The target is an FeS cluster biogenesis domain-containing protein from Bacillota, possibly a single domain of it, with this sequence: MIKLEISKEARDYILNNIDAITVESISMASCCGYSNEPVVFEYKPSAPEHYEEVIAGGIKVYVFKEGAVVAPGGARICLADNNSPFKWLNIEGLRYKDYFGGIPESD

The site combines a helix, several strands and neighboring loops. The binder is a nanobody, which starts as: EVQLLESGGGEVQPGGSLRLSCAASGFTYDVGPMSWYRQAPGKQREWVSTIARKGSADYAESVKGRFTISRDNAKNTLYLQMSSLRAEDTAVYYCARKGLTITGGTQTRYDVWGQGTLVTVKP

Predicted structure:
């Protein structure tokens, strides 16, 4: 079970606007392979078997399982400080293993 | 190419109704809610309404009970049903949503706006 916290501001945003959130591993090409970035989306996944379901602050969070590396202190979802009328959710303390030259990062 | 295209604006008498549409296309990531904003001549852009992907809606106090926001996720289309229109509702109406590009492991977050559709309420 992934240790996950959600800030008060993020919890308030989520509860007022969405039913669930999902942390995806988004793959992007790099000079030597693929970089995988955690991105928070405001939906339920269509294939929940690929995710660990975590309850944090009374909110169901789906976290993509493959390659997830959680910091010793756990992961934390926060509301981003931004200069936009739109709110964004960040996650810290979680990363996904990258690929270099077609070889997965060892951890 | 990311696009938001509004339509449905026009001239209407006080107390009349209009339905605005906003077609969204070219988005790789569905990152949440869609909104309507408006800007009257000489004034700052103001928030009108927001609808979450799940369908829950919130409204500016000045339009509550008169405007209804909805979305059709299958058509990627946002709507604003406007009723009991007043002279102060005259403005260019914009739809807006979050945009996201991920390049080289970097998230670039931006606002996406349509070009607007003019609503004129004439006495």
């Amino acid at each position: 079970m992934i240790k996950l916290e959600i800030s008060k501001e993020a919890r308030d945003y989520i509860l007022n606007n969405i039913d669930a959130i999902t942390v995806e591993s988004i793959s992007m090409a790099s000079c030597c392979g693929y970089s995988n970035e955690p991105v928070v989306f405001e939906y339920k996944p269509s294939a929940p078997e690929h995710y660990e379901e975590v309850i944090a602050g009374g909110i169901k969070v789906y976290v993509f399982k493959e390659g997830a590396v959680v910091a010793p202190g756990g992961a934390r979802i926060c509301l981003a400080d931004n200069n936009s009328p739109f709110k964004w959710l960040n996650i810290e303390g979680l990363r996904y293993k990258d690929y270099f030259g077609g070889i997965p990062e060892s951890d | 190419e990311v696009q938001l295209l509004e339509s449905g604006g026009g001239e209407v008498q006080p107390g009349g109704s209009l339905r605005l549409s906003c077609a969204a296309s070219g988005f790789t990531y569905d990152v949440g809610p869609m909104s309507w904003y408006r800007q009257a001549p000489g004034k700052q852009r103001e928030w009108v309404s927001t609808i979450a992907r799940k369908g829950s809606a919130d409204y500016a106090e000045s339009v509550k009970g008169r405007f209804t926001i909805s979305r059709d996720n299958a058509k990627n289309t946002l709507y604003l049903q406007m009723s009991s229109l007043r002279a102060e509702d005259t403005a260019v109406y914009y739809c807006a949503r979050k945009g996201l590009t991920i390049t080289g492991g970097t998230q670039t977050r931006y606002d996406v706006w349509g070009q607007g559709t003019l609503v004129t309420v004439k006495p």

Numbering runs sequentially along each chain and follows no antibody scheme. The site includes helix residues Y13, N16 and N17, hydrophobic strand residues M28, V39, F41 and W88, and loop residues D19, E42 and F86. All structures and binding outcomes here come from a prediction model, not from measurement. Each variant is made from, and compared with, the best design so far, called the parent. Substitutions always refer to the binder.

With G104P and R109L, both in CDR3, predicted binding is reduced. In the parent, R109 lies against target W88 and hydrogen bonds to N90 and the L89 backbone, while G104 only grazes target M28. The variant cannot be placed reliably. Leucine's side chain cannot form those hydrogen bonds, though proline might also distort the loop.

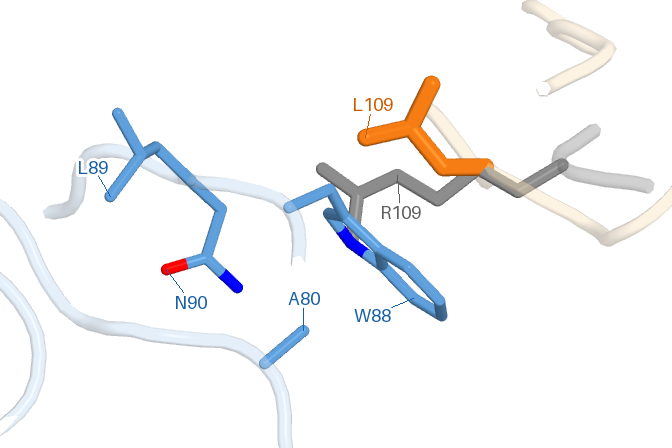
R109L, with the old side chain in gray, the new one in orange, and target W88, L89 and N90 in blue. Each close-up shows one of several predicted models, with close polar atoms joined by dashes; the text counts only contacts that most of the models share.

Pairing Y29N in CDR1 with K54E in CDR2 is expected to give a weaker binder. Y29 rests on target I26 and F41, and K54 on target I18 and D19. The new pose is uncertain, but losing an aromatic ring and putting an acid beside D19 are both plausible costs.

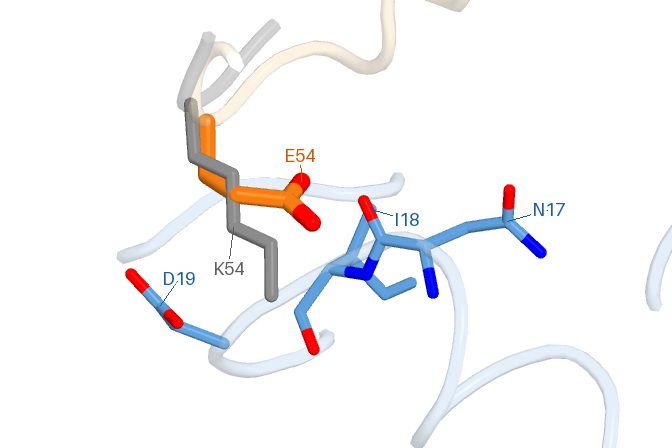
K54E near target N17, I18 and D19, with the variant laid onto the parent's pose.

For Y29W with A96F in CDR3, predicted affinity decreases. Both enlarge side chains that already meet the target, Y29 at I26 and F41, and A96 at F86. Crowding is possible, although there is no dependable pose to confirm it.

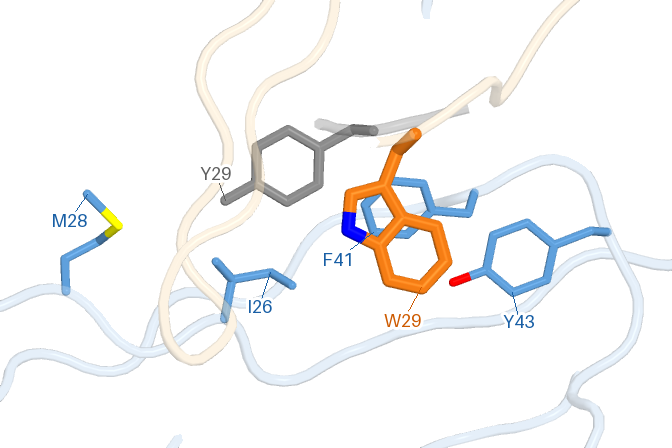
Y29W on the parent's pose, near target I26, M28, F41 and Y43.

The CDR3 substitutions Q107Y and D111P improve predicted binding, and this variant becomes the parent. Glutamine contacted target V39, whereas tyrosine covers M28 as well, and binder G105 gains a backbone hydrogen bond to target A29. Proline keeps the contact with target F86 but gives up the hydrogen bond to S84. Binder V31 and L100 also lose touch with target F41 and W88, respectively. A broad ring on hydrophobic strands may outweigh these losses, but the two substitutions are not tested separately.

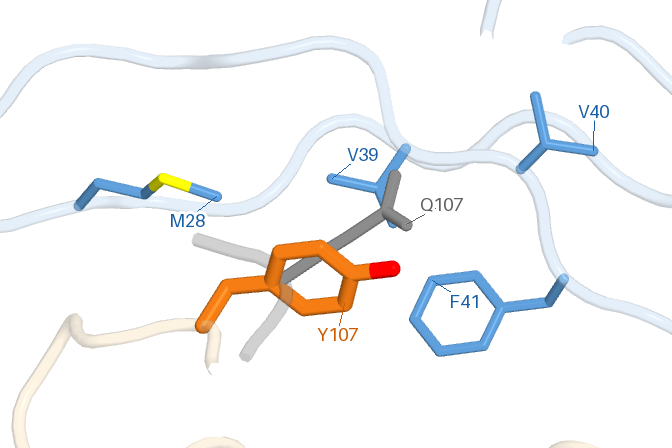
Q107Y beside target M28, V39 and F41, with the old binder laid onto the new pose.

Y107R with Y110F sharply reduces predicted binding. No reliable pose emerges. Since binder Y110 only brushes target W88, the likelier cost is replacing the ring on target M28 and V39 with a charged side chain.

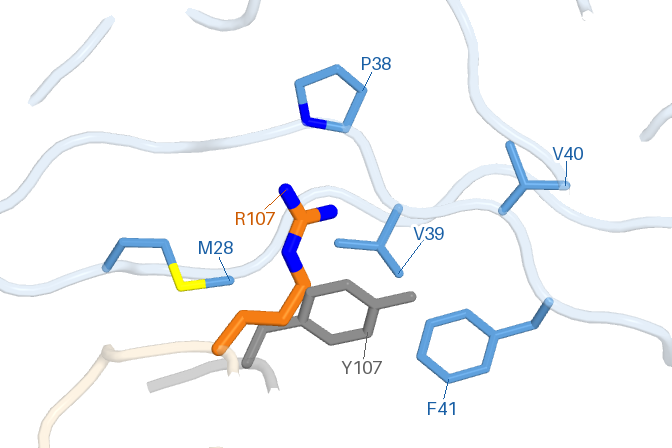
Y107R among target M28, V39 and F41.

With D30S in CDR1 and G104P, predicted binding is essentially unchanged, and the parent stays. D30's contact with target E42 disappears, as do G104's slight touch on target A29 and binder I102's contact with target I26. These seem dispensable. The tolerance of proline here also points toward R109L as the earlier problem, although the parent differs.

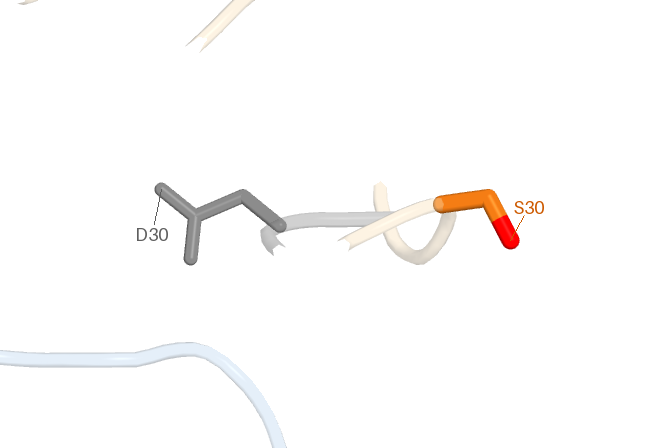
D30S, with the old binder laid onto the new pose and no target residue close enough to draw.

Combining G32K in CDR1 with G99R in CDR3 is expected to make a much weaker binder. G32 sits just within reach of target Y13, N17 and E42, and G99 of target W88. The variant has no trustworthy pose. Long, charged side chains may not fit, or the loops may need the backbone freedom of small residues.

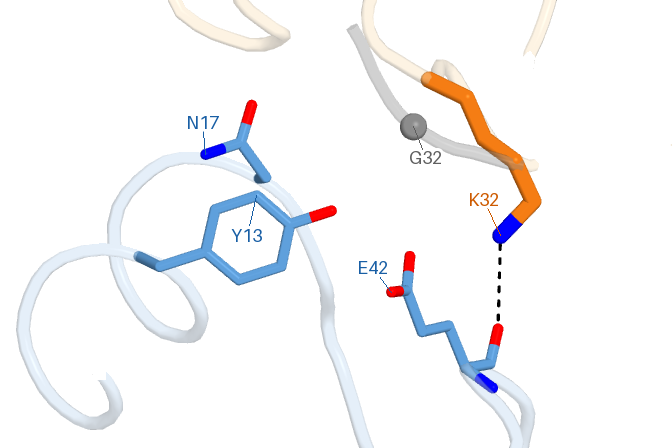
G32K near target Y13, N17 and E42.

S56L in CDR2 and L100Y in CDR3 increase predicted affinity, and both are carried forward. Leucine settles against target N16, which serine scarcely reached. Tyrosine keeps position 100 on target F41, now pairing ring with ring. F41 also gains binder Y107 as a partner while losing binder Y29. Fuller packing at either substituted position could explain the gain.

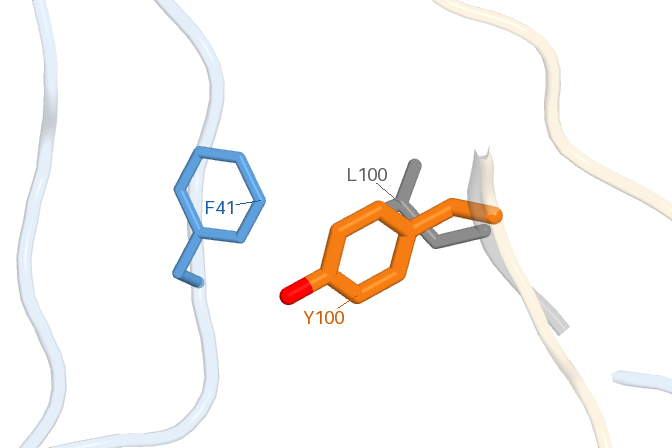
L100Y beside target F41.

When P33H in CDR1 accompanies K54G, predicted affinity falls steeply. P33 rests on target Y13. In this parent, K54 lies along target N16, N17 and I18, hydrogen bonds to the L15 and N16 backbones, and forms a salt bridge with D19. Glycine removes the side chain behind most of this, and histidine may fit poorly against Y13, but the variant's placement is unresolved.

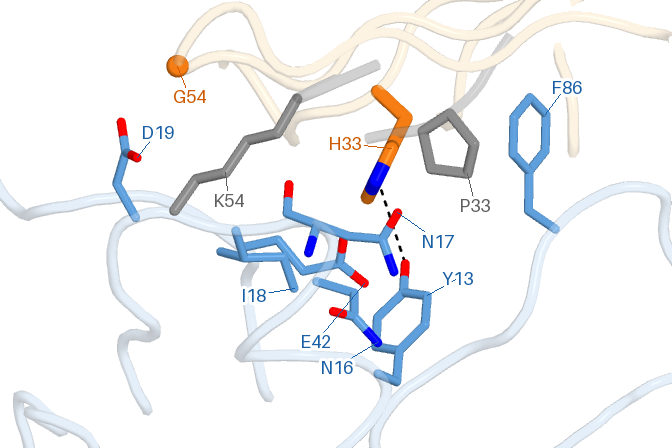
P33H and K54G with target Y13, N16, N17, I18 and D19.

The variant carrying G99A and P111D is expected to be a stronger binder and becomes the parent. The restored aspartate recovers its hydrogen bond to target S84 and contacts P85 as well as F86. Alanine, like glycine, only skims target W88, but binder Y100 now reaches W88 and binder I102 reaches target F41. The hydrogen bond may help, and alanine may steady the loop. This also suggests that Q107Y drove the earlier gain.

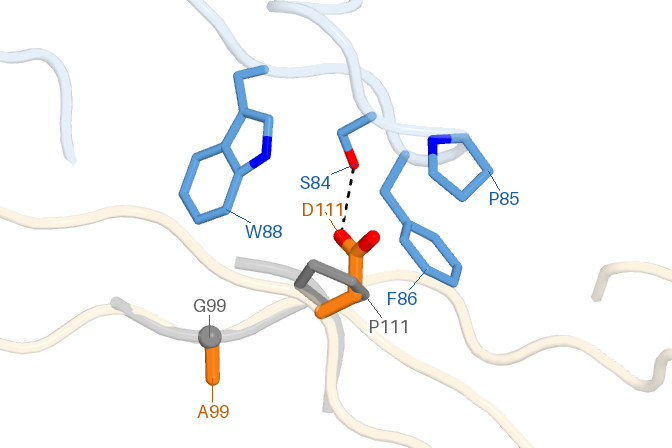
P111D and G99A with target S84, P85, F86 and W88.

D30K with Y107N greatly reduces predicted binding. Tyrosine spanned target M28, V39 and F41, while D30 hardly met target E42, and neither replacement holds a steady contact. Binder I102 loses F41 too. New contacts from binder V31, P33 and Y37, to target I18, F86 and P85 respectively, evidently do not compensate. As with arginine, losing the ring at 107 is the probable cause.

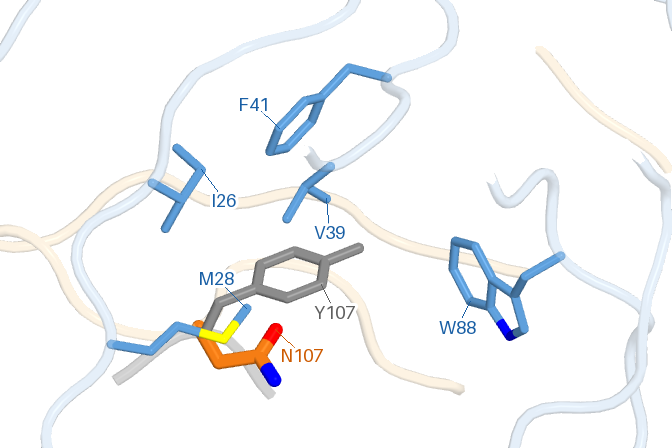
Y107N near target I26, M28, V39, F41 and W88.

For S35G in CDR1 with Y110T, predicted affinity decreases markedly. Before and after, position 35 only grazes target F86 and position 110 target W88. Binder Y100 gains a hydrogen bond to the target V40 backbone, and binder I102 loses target F41. These contacts do not explain so large a drop; the original residues may support the nanobody's own loops.

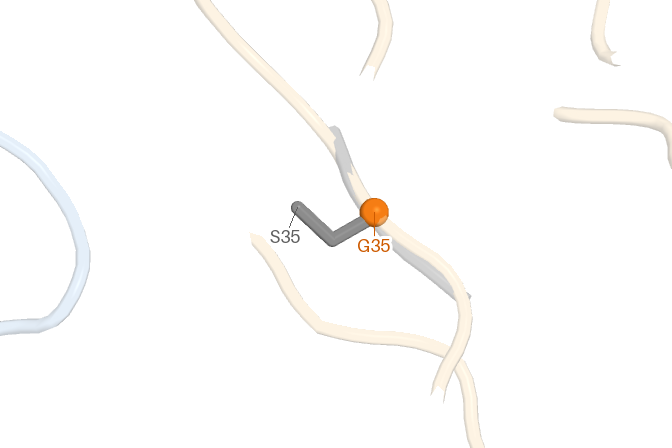
S35G, with the old binder laid onto the new pose and no target residue near enough to show.

D30E with K98T is expected to give a far weaker binder. K98, in CDR3, forms a salt bridge with target E42, hydrogen bonds to Y13 and the K87 backbone, and lies against F86 and W88. Lysine suits this mixed surface because it carries a charge on a long hydrocarbon stem. Threonine offers neither reach nor charge, which probably matters more than the conservative change at 30, though the new pose is uncertain.

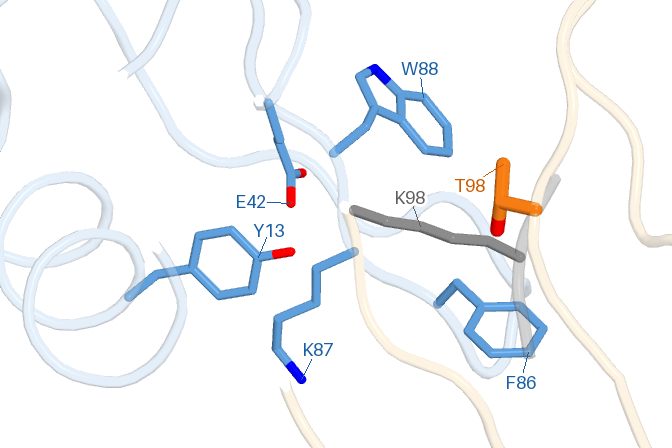
K98T among target Y13, E42, F86, K87 and W88.

With D30R and Y100N, predicted binding is reduced. Tyrosine bridged target F41 and W88, whereas asparagine keeps only W88, and binder I102 also leaves F41. Arginine loses position 30's faint contact with target E42. Poorer coverage of F41 is the likelier explanation.

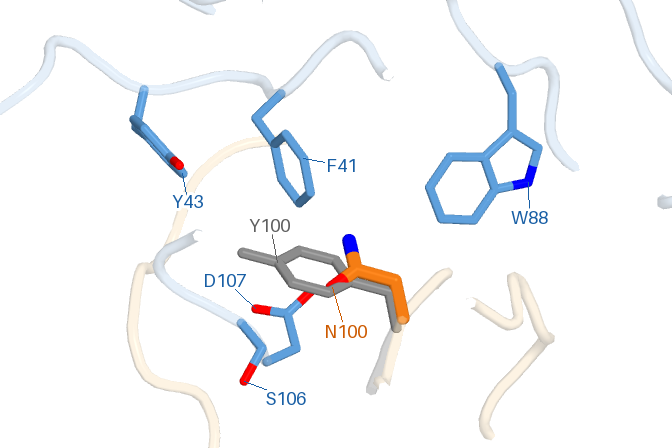
Y100N near target F41, Y43 and W88.

R53L in CDR2 together with R109L lowers predicted affinity substantially. R53 lies against target N17 and hydrogen bonds to it through its own backbone, a bond leucine could in principle keep. R109's side-chain bonds to target L89 and N90 cannot survive. Neither variant containing R109L can be placed reliably, which implicates that substitution without isolating it.

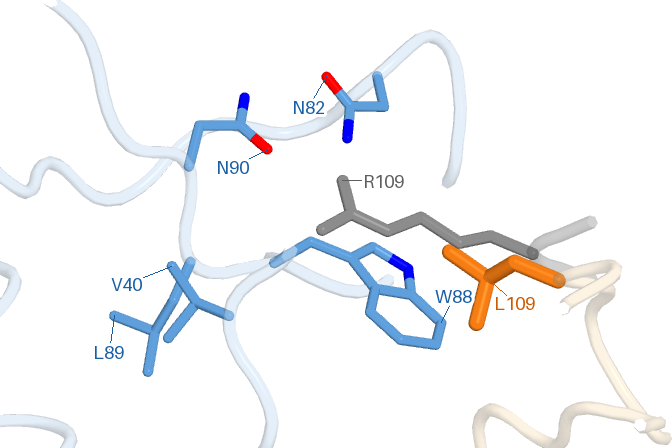
R109L on the parent's pose, near target W88, L89 and N90.

G32P with D111P is expected to make a much weaker binder. Its pose is unresolved, but proline cannot retain D111's hydrogen bond to target S84. Because earlier parents accommodated P111, suspicion falls more on G32P, which constrains the backbone beside target Y13, N17 and E42.

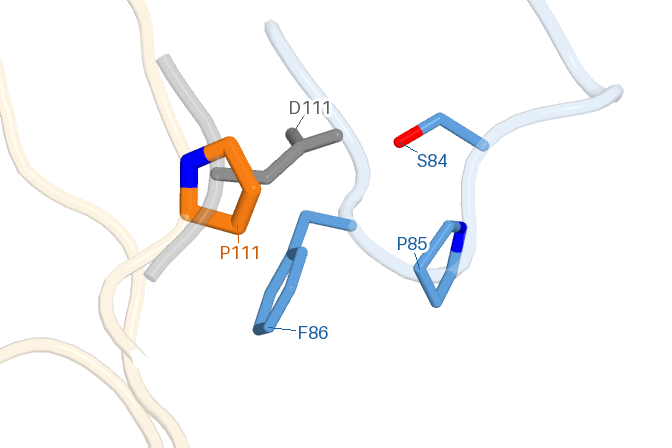
D111P beside target S84, P85 and F86.

For D30N with A52G in CDR2, predicted binding is strongly reduced. D30 has only marginal contact with target E42, while A52 sits against target N16. Glycine removes that methyl group and may loosen CDR2, an inference with no reliable pose to check it against.

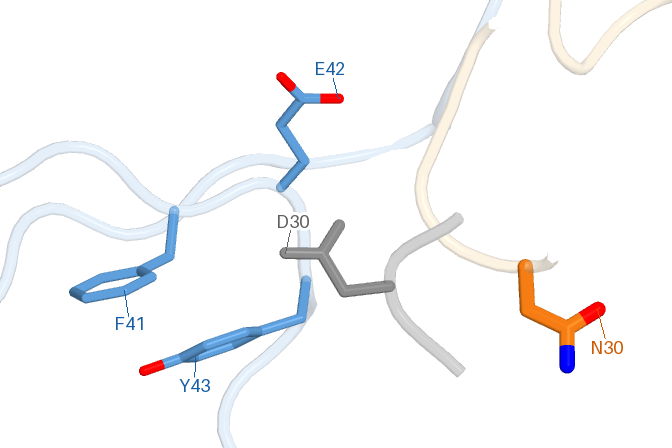
D30N on the parent's pose, near target F41, E42 and Y43.

The best design in the series carries S56L, G99A, L100Y and Q107Y, with aspartate back at 111. Its predicted binding is far better than the start's, and its interface is modelled with moderate confidence. Its sequence is: EVQLLESGGGEVQPGGSLRLSCAASGFTYDVGPMSWYRQAPGKQREWVSTIARKGLADYAESVKGRFTISRDNAKNTLYLQMSSLRAEDTAVYYCARKAYTITGGTYTRYDVWGQGTLVTVKP

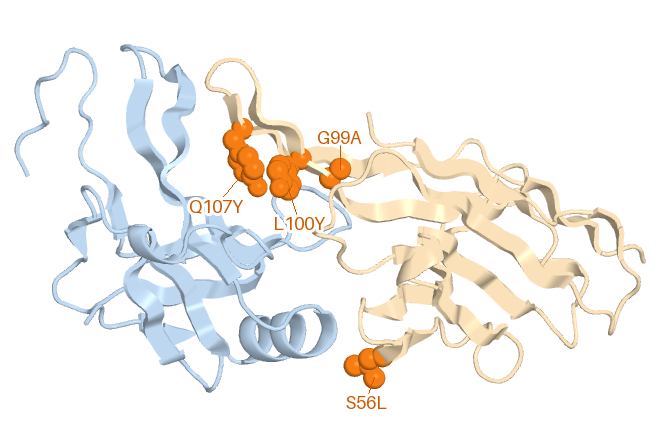
The final complex, with the target in pale blue, the binder in pale orange and side chains that differ from the start as orange spheres.

Against this target, the predictions favor aromatic side chains at binder positions 100 and 107, together covering target M28, V39, F41 and W88. Around them they favor charged residues that both pack and hydrogen bond: binder K54 at target D19, K98 at E42, R109 at L89 and N90, and D111 at S84. Against the target helix, the preferred design keeps P33 and A52 and has leucine at 56. Small residues appear best at binder positions 32, 96 and 99, and S35 and Y110 are worth keeping despite their sparse contacts. Because substitutions come in pairs, each assignment remains an inference. Overall, the predictions disfavor trading the interface tyrosines for small polar or charged residues, shortening the anchoring lysines and arginine, and adding bulk where small residues already meet the target.